The binder covered a largely helical surface of its target, ABC-three component system middle component 2 from Actinomycetes. Hydrophobic side chains lay in the middle of this surface, with acidic ones along its edges.

Target sequence: MATSLLDTAFEAELRALVFLFLLDEPVNADYLGALDTLAINQLTFGIGNDNINGTHRLAAGELRARIDLMRRALKQLTLSNLATFEISTESAGFRITDQGAHIVNQLRTDYAERFFNAVLDTIEIVGHASTAHLAKIITSVEAAS

Starting minibinder, 63 residues: FVEQITKFFRRQGVSDEEIENLKAEGIRIAEAAGKYDKESKDEAILVLFRKKIRQLRREKRNQ

Co-folded model of the target and the binder:
């Protein structure tokens, strides 16, 4: 459990941090889980992997699994002072800290650059869609698989 | 990362003039803080770029 999940959790922490960096507003684990589901399927079908209709291959329950993964990642980022939990008059969620933003600014690997682009593409596609709308889209595709 | 977001802005219809104005403002902010290295300038540009992304997302919500 720890060794396999730790490797996966580290990648999820990196992805969550990039999401928080680019969104630059408080968000919760449910929203990030939905965004991660969309972005990961794009990465899986990238330039040999993300050609056609990647959403058709989603496994049942993938959204729930990604939400749980993002919740754990956000907790770890907060413990490391790379993210902070904020409560405003209209929302509560996680936002990147200056320390977290500095880490993202230092990323220079091909994986980080490809994921950065995947996040931008995801933001472009979803706009400001609600978590419920994204979940509905993802679960309808999961059911069809 | 500045170039990746620049390409994203062009796809969203943001003018090259506005993109360059954001870059220039970021550079000015970094220099006012006494930071002249490229990494610091890029970090300052990215602060402004991220705010612009948030603005674009809000504009799509209002459509």
């Amino acid at each position: 459990m720890a060794t396999s999940l730790l490797d996966t959790a580290f990648e999820a922490e990196l992805r969550a941090l990039v999401f928080l960096f680019l969104l630059d507003e408080p968000v919760n684990a449910d929203y990030l889980g939905a965004l991660d589901t969309l972005a990961i399927n794009q990465l899986t079908f990238g330039i040999g992997n993300d050609n056609i209709n990647g959403t058709h291959r989603l496994a049942a329950g993938e959204l729930r699994a990604r939400i749980d993964l993002m919740r754990r990642a956000l907790k770890q980022l907060t413990l490391s002072n790379l993210a902070t939990f904020e409560i405003s008059t209209e929302s509560a969620g996680f936002r990147i800290t200056d320390q977290g933003a500095h880490i993202v600014n230092q990323l220079r690997t091909d994986y980080a650059e490809r994921f950065f682009n995947a996040v931008l593409d995801t933001i472009e596609i979803v706009g400001h869609a609600s978590t419920a709308h994204l979940a509905k889209i993802i679960t309808s595709v999961e059911a069809a698989s | 990362f500045v170039e990746q977001i620049t390409k994203f802005f062009r796809r969203q219809g943001v003018s090259d003039e506005e993109i360059e104005n954001l870059k220039a403002e970021g550079i000015r902010i970094a220099e006012a803080a006494g930071k002249y290295d490229k990494e610091s300038k890029d970090e300052a540009i990215l602060v402004l770029f991220r705010k612009k992304i948030r603005q674009l997302r809000r504009e799509k919500r209002n459509q």

The binder's N-terminus and first helix lay against target Val104, Phe116 and Leu120, while its third helix ran past target Phe21, Asp24 and Glu25. All structures and binding outcomes here are predictions, with no affinity measurements behind them. Each candidate was made from the best design so far, called the reference, and compared with it.

## Candidate 1: R61Y

Once R61Y was made, the predicted interaction with the target stayed about as strong as in the reference. Binder Arg61, near the end of the third helix, had rested against target His128, and tyrosine did the same. Nearby, binder Arg57 gained a hydrogen bond to the backbone of target Gly127, and binder Arg58 a salt bridge to target Glu25, without a clear benefit. The swap was not kept.

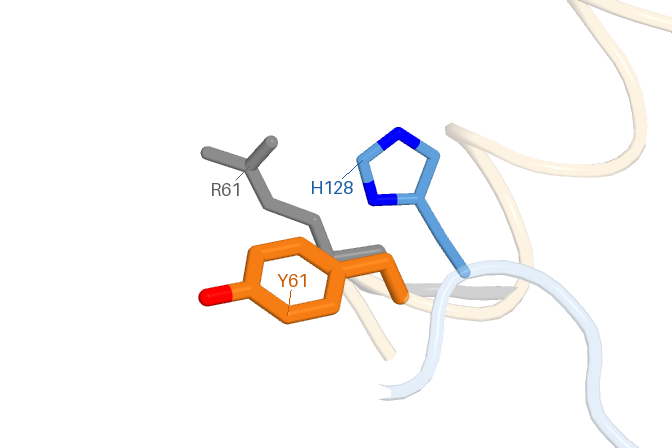
R61Y beside target His128, with the old side chain in gray, the new one in orange and target residues in blue. In every panel, a dashed line is a polar contact in that particular model; the description keeps to bonds found in a majority of the models.

## Candidate 2: D42E

For the binder carrying D42E, predicted association was on par with the reference. The swap lengthened an acidic side chain in the third helix, but neither version made steady contact with the target. Asp42 stayed.

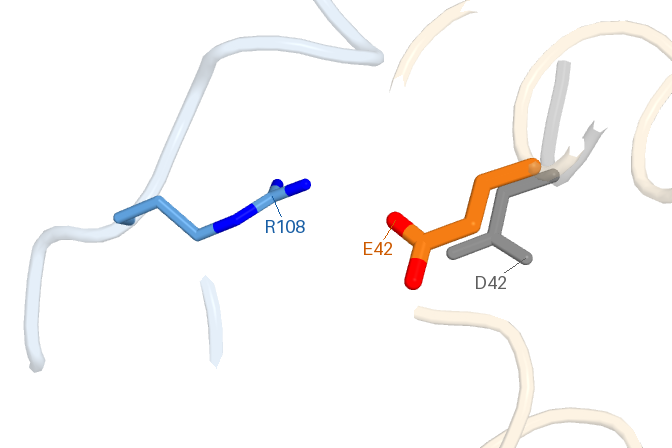
D42E, shown with target Arg108.

## Candidate 3: Y36N

In terms of binding, Y36N presumably left the binder level with the reference. Neither the ring nor the small amide at this loop position engaged the target. Elsewhere, the salt bridge from binder Arg58 to target Glu25 appeared, and binder Arg61 left target His128. The reference was unchanged.

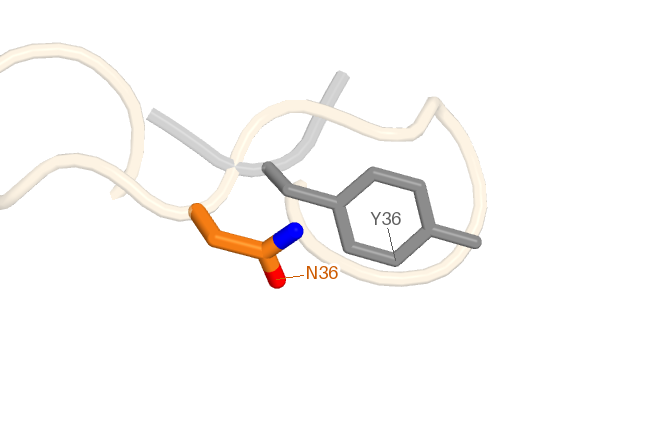
Y36N, with no target residue near enough to draw.

## Candidate 4: L46I, R57E and R58Q

Once L46I, R57E and R58Q were made in the third helix, the modelled interaction was weakened. Ile46 still leaned on target Phe21 as leucine had, and position 58 had no steady partner before or after. Binder Arg57 had formed a salt bridge with target Glu25, hydrogen-bonded to Tyr31 and lain against Leu23, Ile123 and His128. Glutamate only touched Ile123 and Gly127.

Binder Gln4 also lost its hydrogen bonds, and binder Arg54 its salt bridge to target Asp24. Placing an acid near Glu25 was a plausible cause of the decline, though this candidate could not separate the swaps. All were dropped.

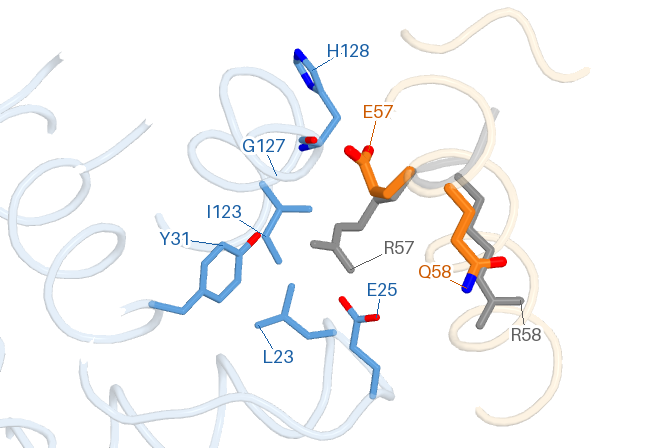
R57E and R58Q, with target Leu23, Glu25, Tyr31, Ile123, Gly127 and His128.

## Candidate 5: R50E

For the binder carrying R50E, predicted association was heavily disfavored relative to the reference. Binder Arg50, in the third helix, had lain against target Phe21, hydrogen-bonded to its backbone and formed a salt bridge with Asp24. The variant could not be placed reliably on the target. Glutamate cannot donate that hydrogen bond and would probably repel Asp24, so the reference kept its arginine.

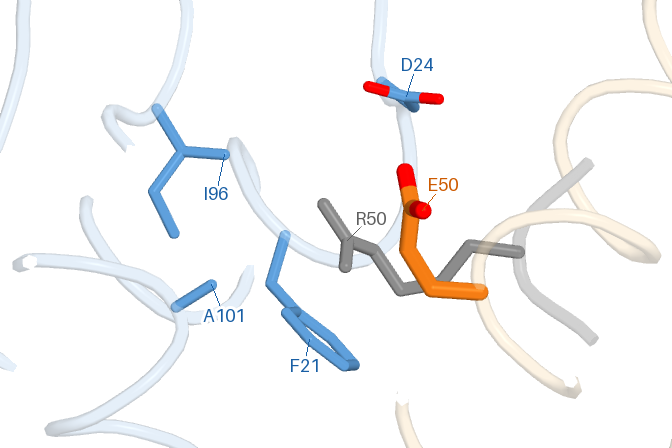
R50E, with target Phe21, Asp24, Ile96 and Ala101.

## Candidate 6: F1L, R57E and R61Q

In terms of binding, F1L, R57E and R61Q together presumably made the binder far inferior to the reference. Binder Phe1 had sat against target Val104, Leu107, Glu113 and Phe116, while the two arginines had covered the region around Glu25 and His128. No trustworthy complex emerged, so there were no new contacts to inspect. The charge reversal at 57 was again a suspect, but both ends of the interface had changed at once. None of the swaps was kept.

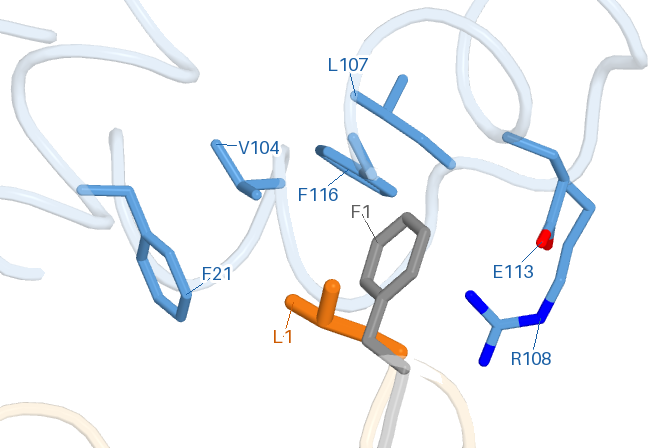
F1L, with target Phe21, Val104, Leu107, Arg108, Glu113 and Phe116.

## Candidate 7: R61H

Once R61H was made, the computed interaction was essentially preserved. Histidine met target His128 just as arginine and tyrosine had, suggesting that this contact did not need a positive charge. Binder Arg58 picked up target Glu25, while binder Gln12 lost its hydrogen bond to target Glu124. The reference stood.

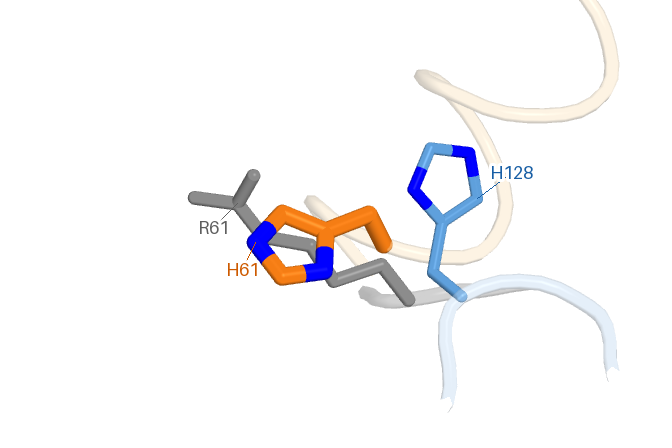
R61H next to target His128.

## Candidate 8: F1I

For the binder carrying F1I, predicted association matched the reference. The smaller, branched isoleucine held on to target Val104 and Phe116 but gave up Leu107 and Glu113. An aromatic ring was apparently dispensable at the binder's N-terminus, although removing it this way brought no gain and Phe1 stayed.

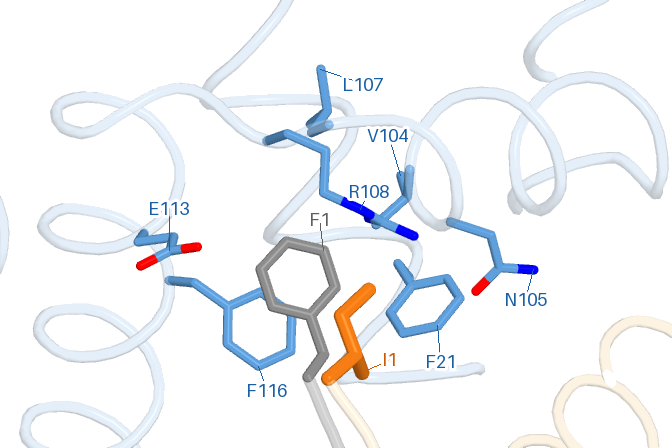
F1I among target Phe21, Val104, Asn105, Leu107, Arg108, Glu113 and Phe116.

## Candidate 9: F1Y

In terms of binding, F1Y presumably left the binder on par with the reference. Tyrosine still lay against target Val104, Glu113 and Phe116, and its hydroxyl allowed a hydrogen bond to the backbone of Leu107. Binder Phe8 reached target Ile123 and binder Arg58 paired with Glu25, but binder Gln4 lost its hydrogen bonds to target Glu113 and Asn117. These changes may have cancelled out, and the swap was not adopted.

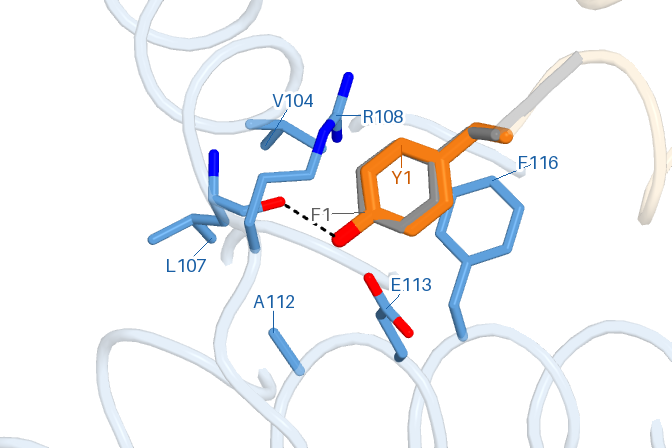
F1Y, with target Val104, Leu107, Arg108, Ala112, Glu113 and Phe116.

## Candidate 10: R50I

Once R50I was made, the predicted interaction was undermined. Isoleucine touched target Phe21, Leu22 and Asp24, but could form neither arginine's backbone hydrogen bond nor its salt bridge. Binder Glu43 also lost its hydrogen bond to target His102, while binder Arg57 gained one to Gly127.

Taken with R50E, this suggested that a neutral hydrophobe was less harmful than an acid, but that packing could not replace arginine's polar contacts. Arg50 remained.

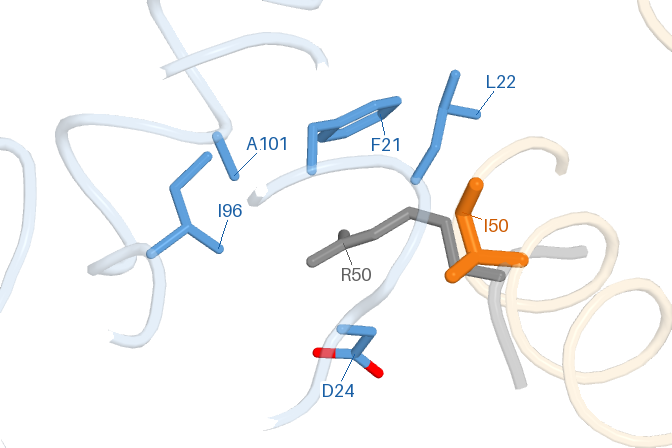
R50I, with target Phe21, Leu22, Asp24, Ile96 and Ala101.

## Candidate 11: K7E

For the binder carrying K7E, predicted association was favored over the reference. Neither residue at this first-helix position touched the target steadily. Binder Arg57 gained the hydrogen bond to target Gly127 and binder Arg58 the salt bridge to Glu25, while binder Phe1 lost Leu107 and binder Gln4 lost its hydrogen bonds.

The same gains had appeared with R61Y to no clear effect, so the contacts did not explain the result. This candidate became the reference.

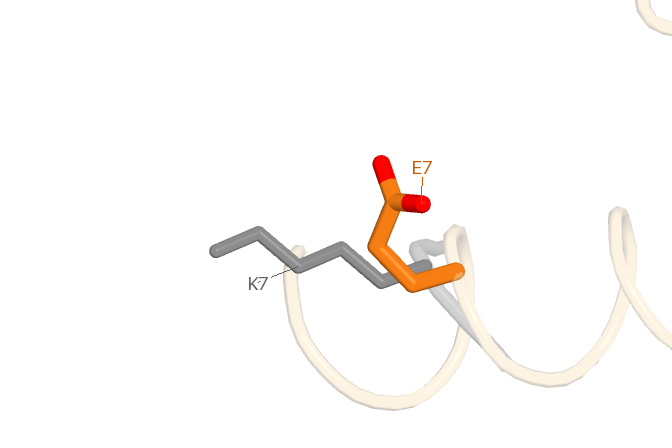
K7E, with no target residue within drawing range.

## Candidate 12: I5N, E43R and R57Q

In terms of binding, I5N, E43R and R57Q presumably made the binder much poorer than the reference. Binder Ile5 had nestled against target Phe116 and Leu120, binder Glu43 against Asn105, and binder Arg57 had held Glu25, Tyr31 and Gly127. The variant had no dependable bound arrangement. A polar amide on a hydrophobic patch, a reversed charge and a lost salt bridge could each have contributed. All three swaps were discarded.

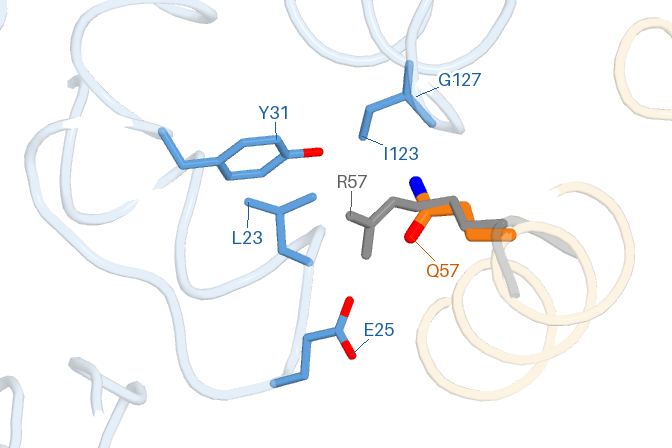
R57Q, with the variant laid onto the earlier design's pose, near target Leu23, Glu25, Tyr31, Ile123 and Gly127.

## Candidate 13: V2I, L46A and R58K

Once V2I, L46A and R58K were made, the predicted interaction was strengthened. Binder position 2, in the first helix, had no steady target contact either way. Leu46 had pressed on target Phe21, whereas alanine only grazed Phe21 and Asn105, and Lys58 did not keep arginine's salt bridge to Glu25. Meanwhile, binder Phe1 regained target Leu107, and binder Gln4 recovered its hydrogen bonds to Glu113 and Asn117.

Less bulk at 46 may have let the first helix settle more closely, but no swap was tested alone. All three were carried into the new reference.

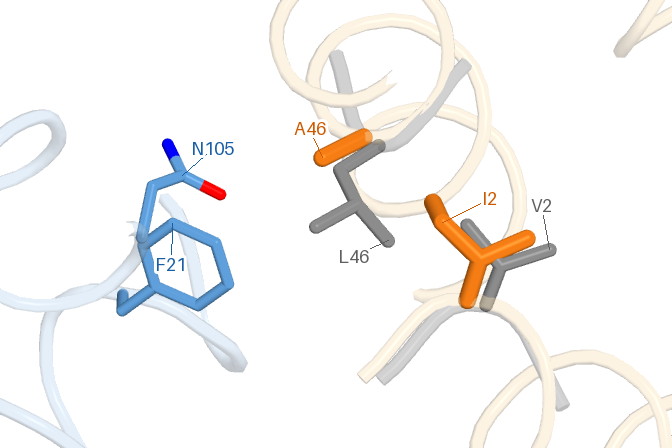
L46A and V2I, with target Phe21 and Asn105.

## Candidate 14: R11K, R54L and R57K

For the binder carrying R11K, R54L and R57K, computed association was disfavored relative to the reference. In the first helix, Arg11 had bridged target Asp121 and Glu124, whereas lysine reached only Asp121. In the third, Leu54 still touched target Glu25 and ended the close approach of like charges at Arg95, but lost the salt bridge and backbone hydrogen bond to Asp24. Lys57 kept arginine's polar contacts, though it no longer met Ile123, which binder Ile53 now touched. Binder Lys60 also left target His128.

The lost links to target acids offered a likely explanation, without singling out one swap. The reference was retained.

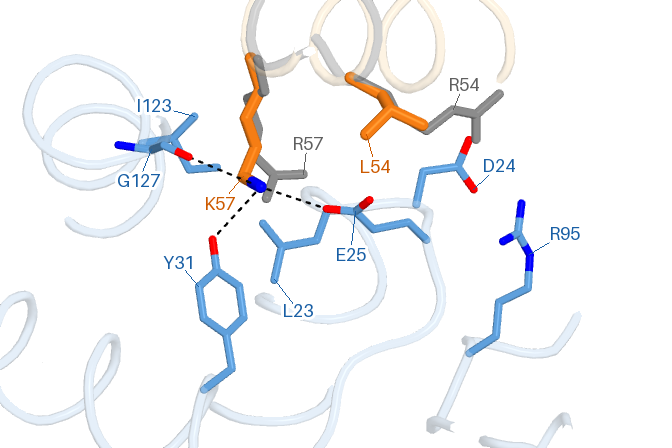
R57K and R54L, with target Leu23, Asp24, Glu25, Tyr31, Arg95, Ile123 and Gly127.

## Candidate 15: T6I

In terms of binding, T6I presumably left the binder comparable to the reference. This first-helix position made no steady target contact as threonine or isoleucine, so the extra hydrophobic surface found no partner there. Thr6 stayed.

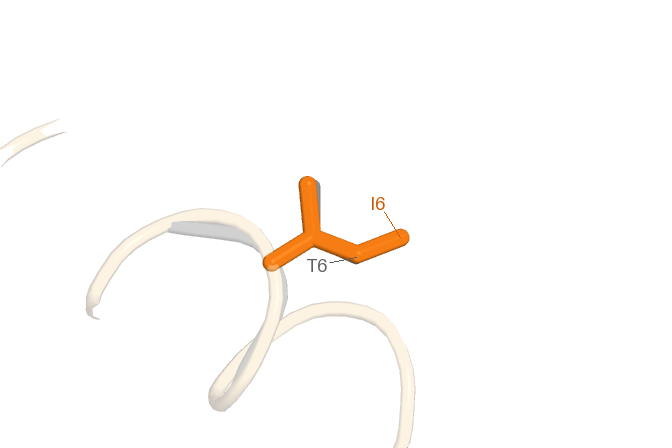
T6I, with no target residue close enough to show.

## Candidate 16: F1M

Once F1M was made, the modelled interaction grew stronger. Methionine kept phenylalanine's contacts with target Val104 and Phe116, and exchanged Leu107 and Glu113 for Phe21 and Asn105. Its flexible, unbranched chain probably reached a spot that the rings and isoleucine had not. Those were tested before L46A reduced the bulk beside Phe21, however, so the benefit may have depended on that background. This candidate became the reference.

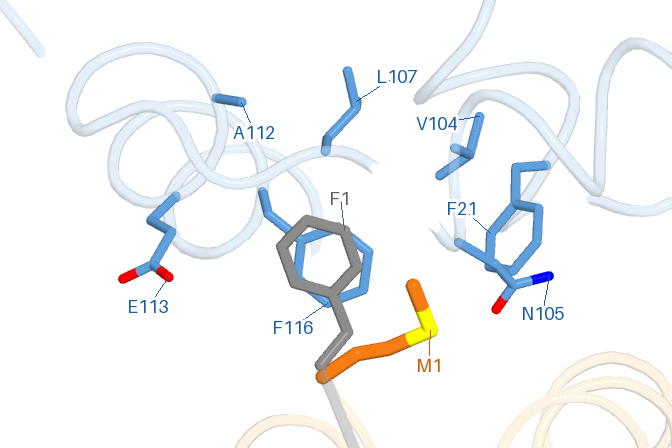
F1M among target Phe21, Val104, Asn105, Leu107, Ala112, Glu113 and Phe116.

## Candidate 17: R57E

For the binder carrying R57E, predicted association was strongly disfavored relative to the reference, and no convincing complex formed in the model. Binder Arg57 had lain across target Leu23 and Ile123, paired with Glu25, and hydrogen-bonded to Tyr31 and the Gly127 backbone. Glutamate probably replaced attraction to Glu25 with repulsion. The swap was damaging by itself here, supporting the suspicion from candidates 4 and 6, and it was not kept.

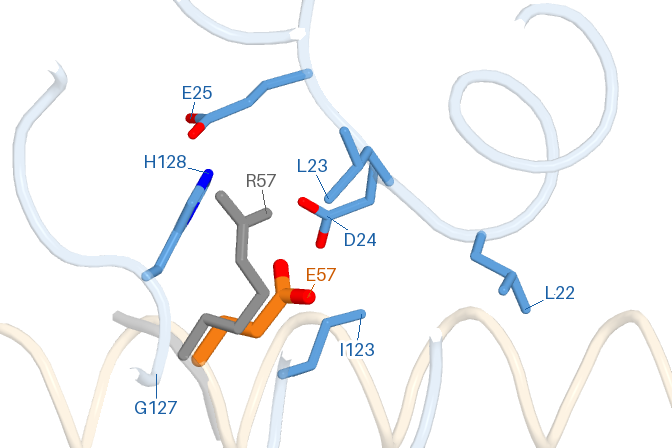
R57E, with target Leu22, Leu23, Asp24, Glu25, Ile123, Gly127 and His128.

## What the predictions favored

The best design overall was candidate 16, carrying F1M, V2I, K7E, L46A and R58K. It was predicted to bind far better than the starting design, with a confidently modelled interface.

Final sequence: MIEQITEFFRRQGVSDEEIENLKAEGIRIAEAAGKYDKESKDEAIAVLFRKKIRQLRKEKRNQ

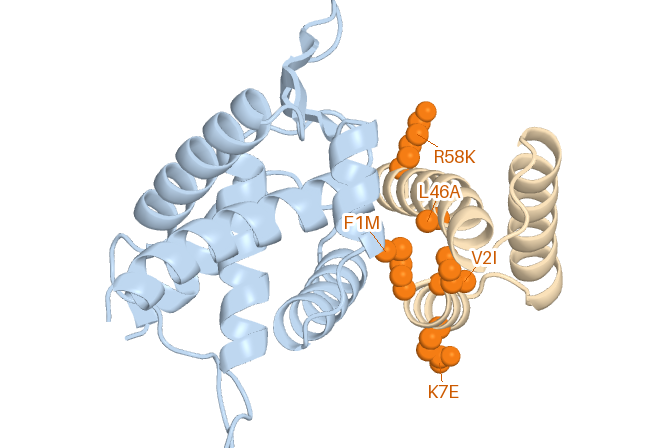
The final complex, with the target in pale blue, the binder in pale orange and side chains that differ from the start as orange spheres.

The predictions favored hydrophobic cover for target Phe21, Val104, Phe116 and Leu120, supplied by binder Met1, Ile5 and Phe8. Methionine did best at position 1, while Phe8 was never varied. Binder Gln4, Gln12, Glu39 and Glu43 added hydrogen bonds around this patch, though their individual worth was not isolated. Position 61 tolerated quite different side chains, and the benefits of Glu7 and of the group containing Ala46 had no firm explanation in the contacts.

Along the acidic edges, the predictions favored long, positively charged hydrogen-bond donors. The clearest cases were binder Arg50, facing target Asp24 and the Phe21 backbone, and binder Arg57, facing Glu25, Tyr31 and Gly127. Arg11 and Arg54 also looked worth keeping, on evidence from combined swaps only. The changes to avoid were an acid at 50 or 57, a purely hydrophobic replacement at 50 and, less certainly, a polar residue at 5.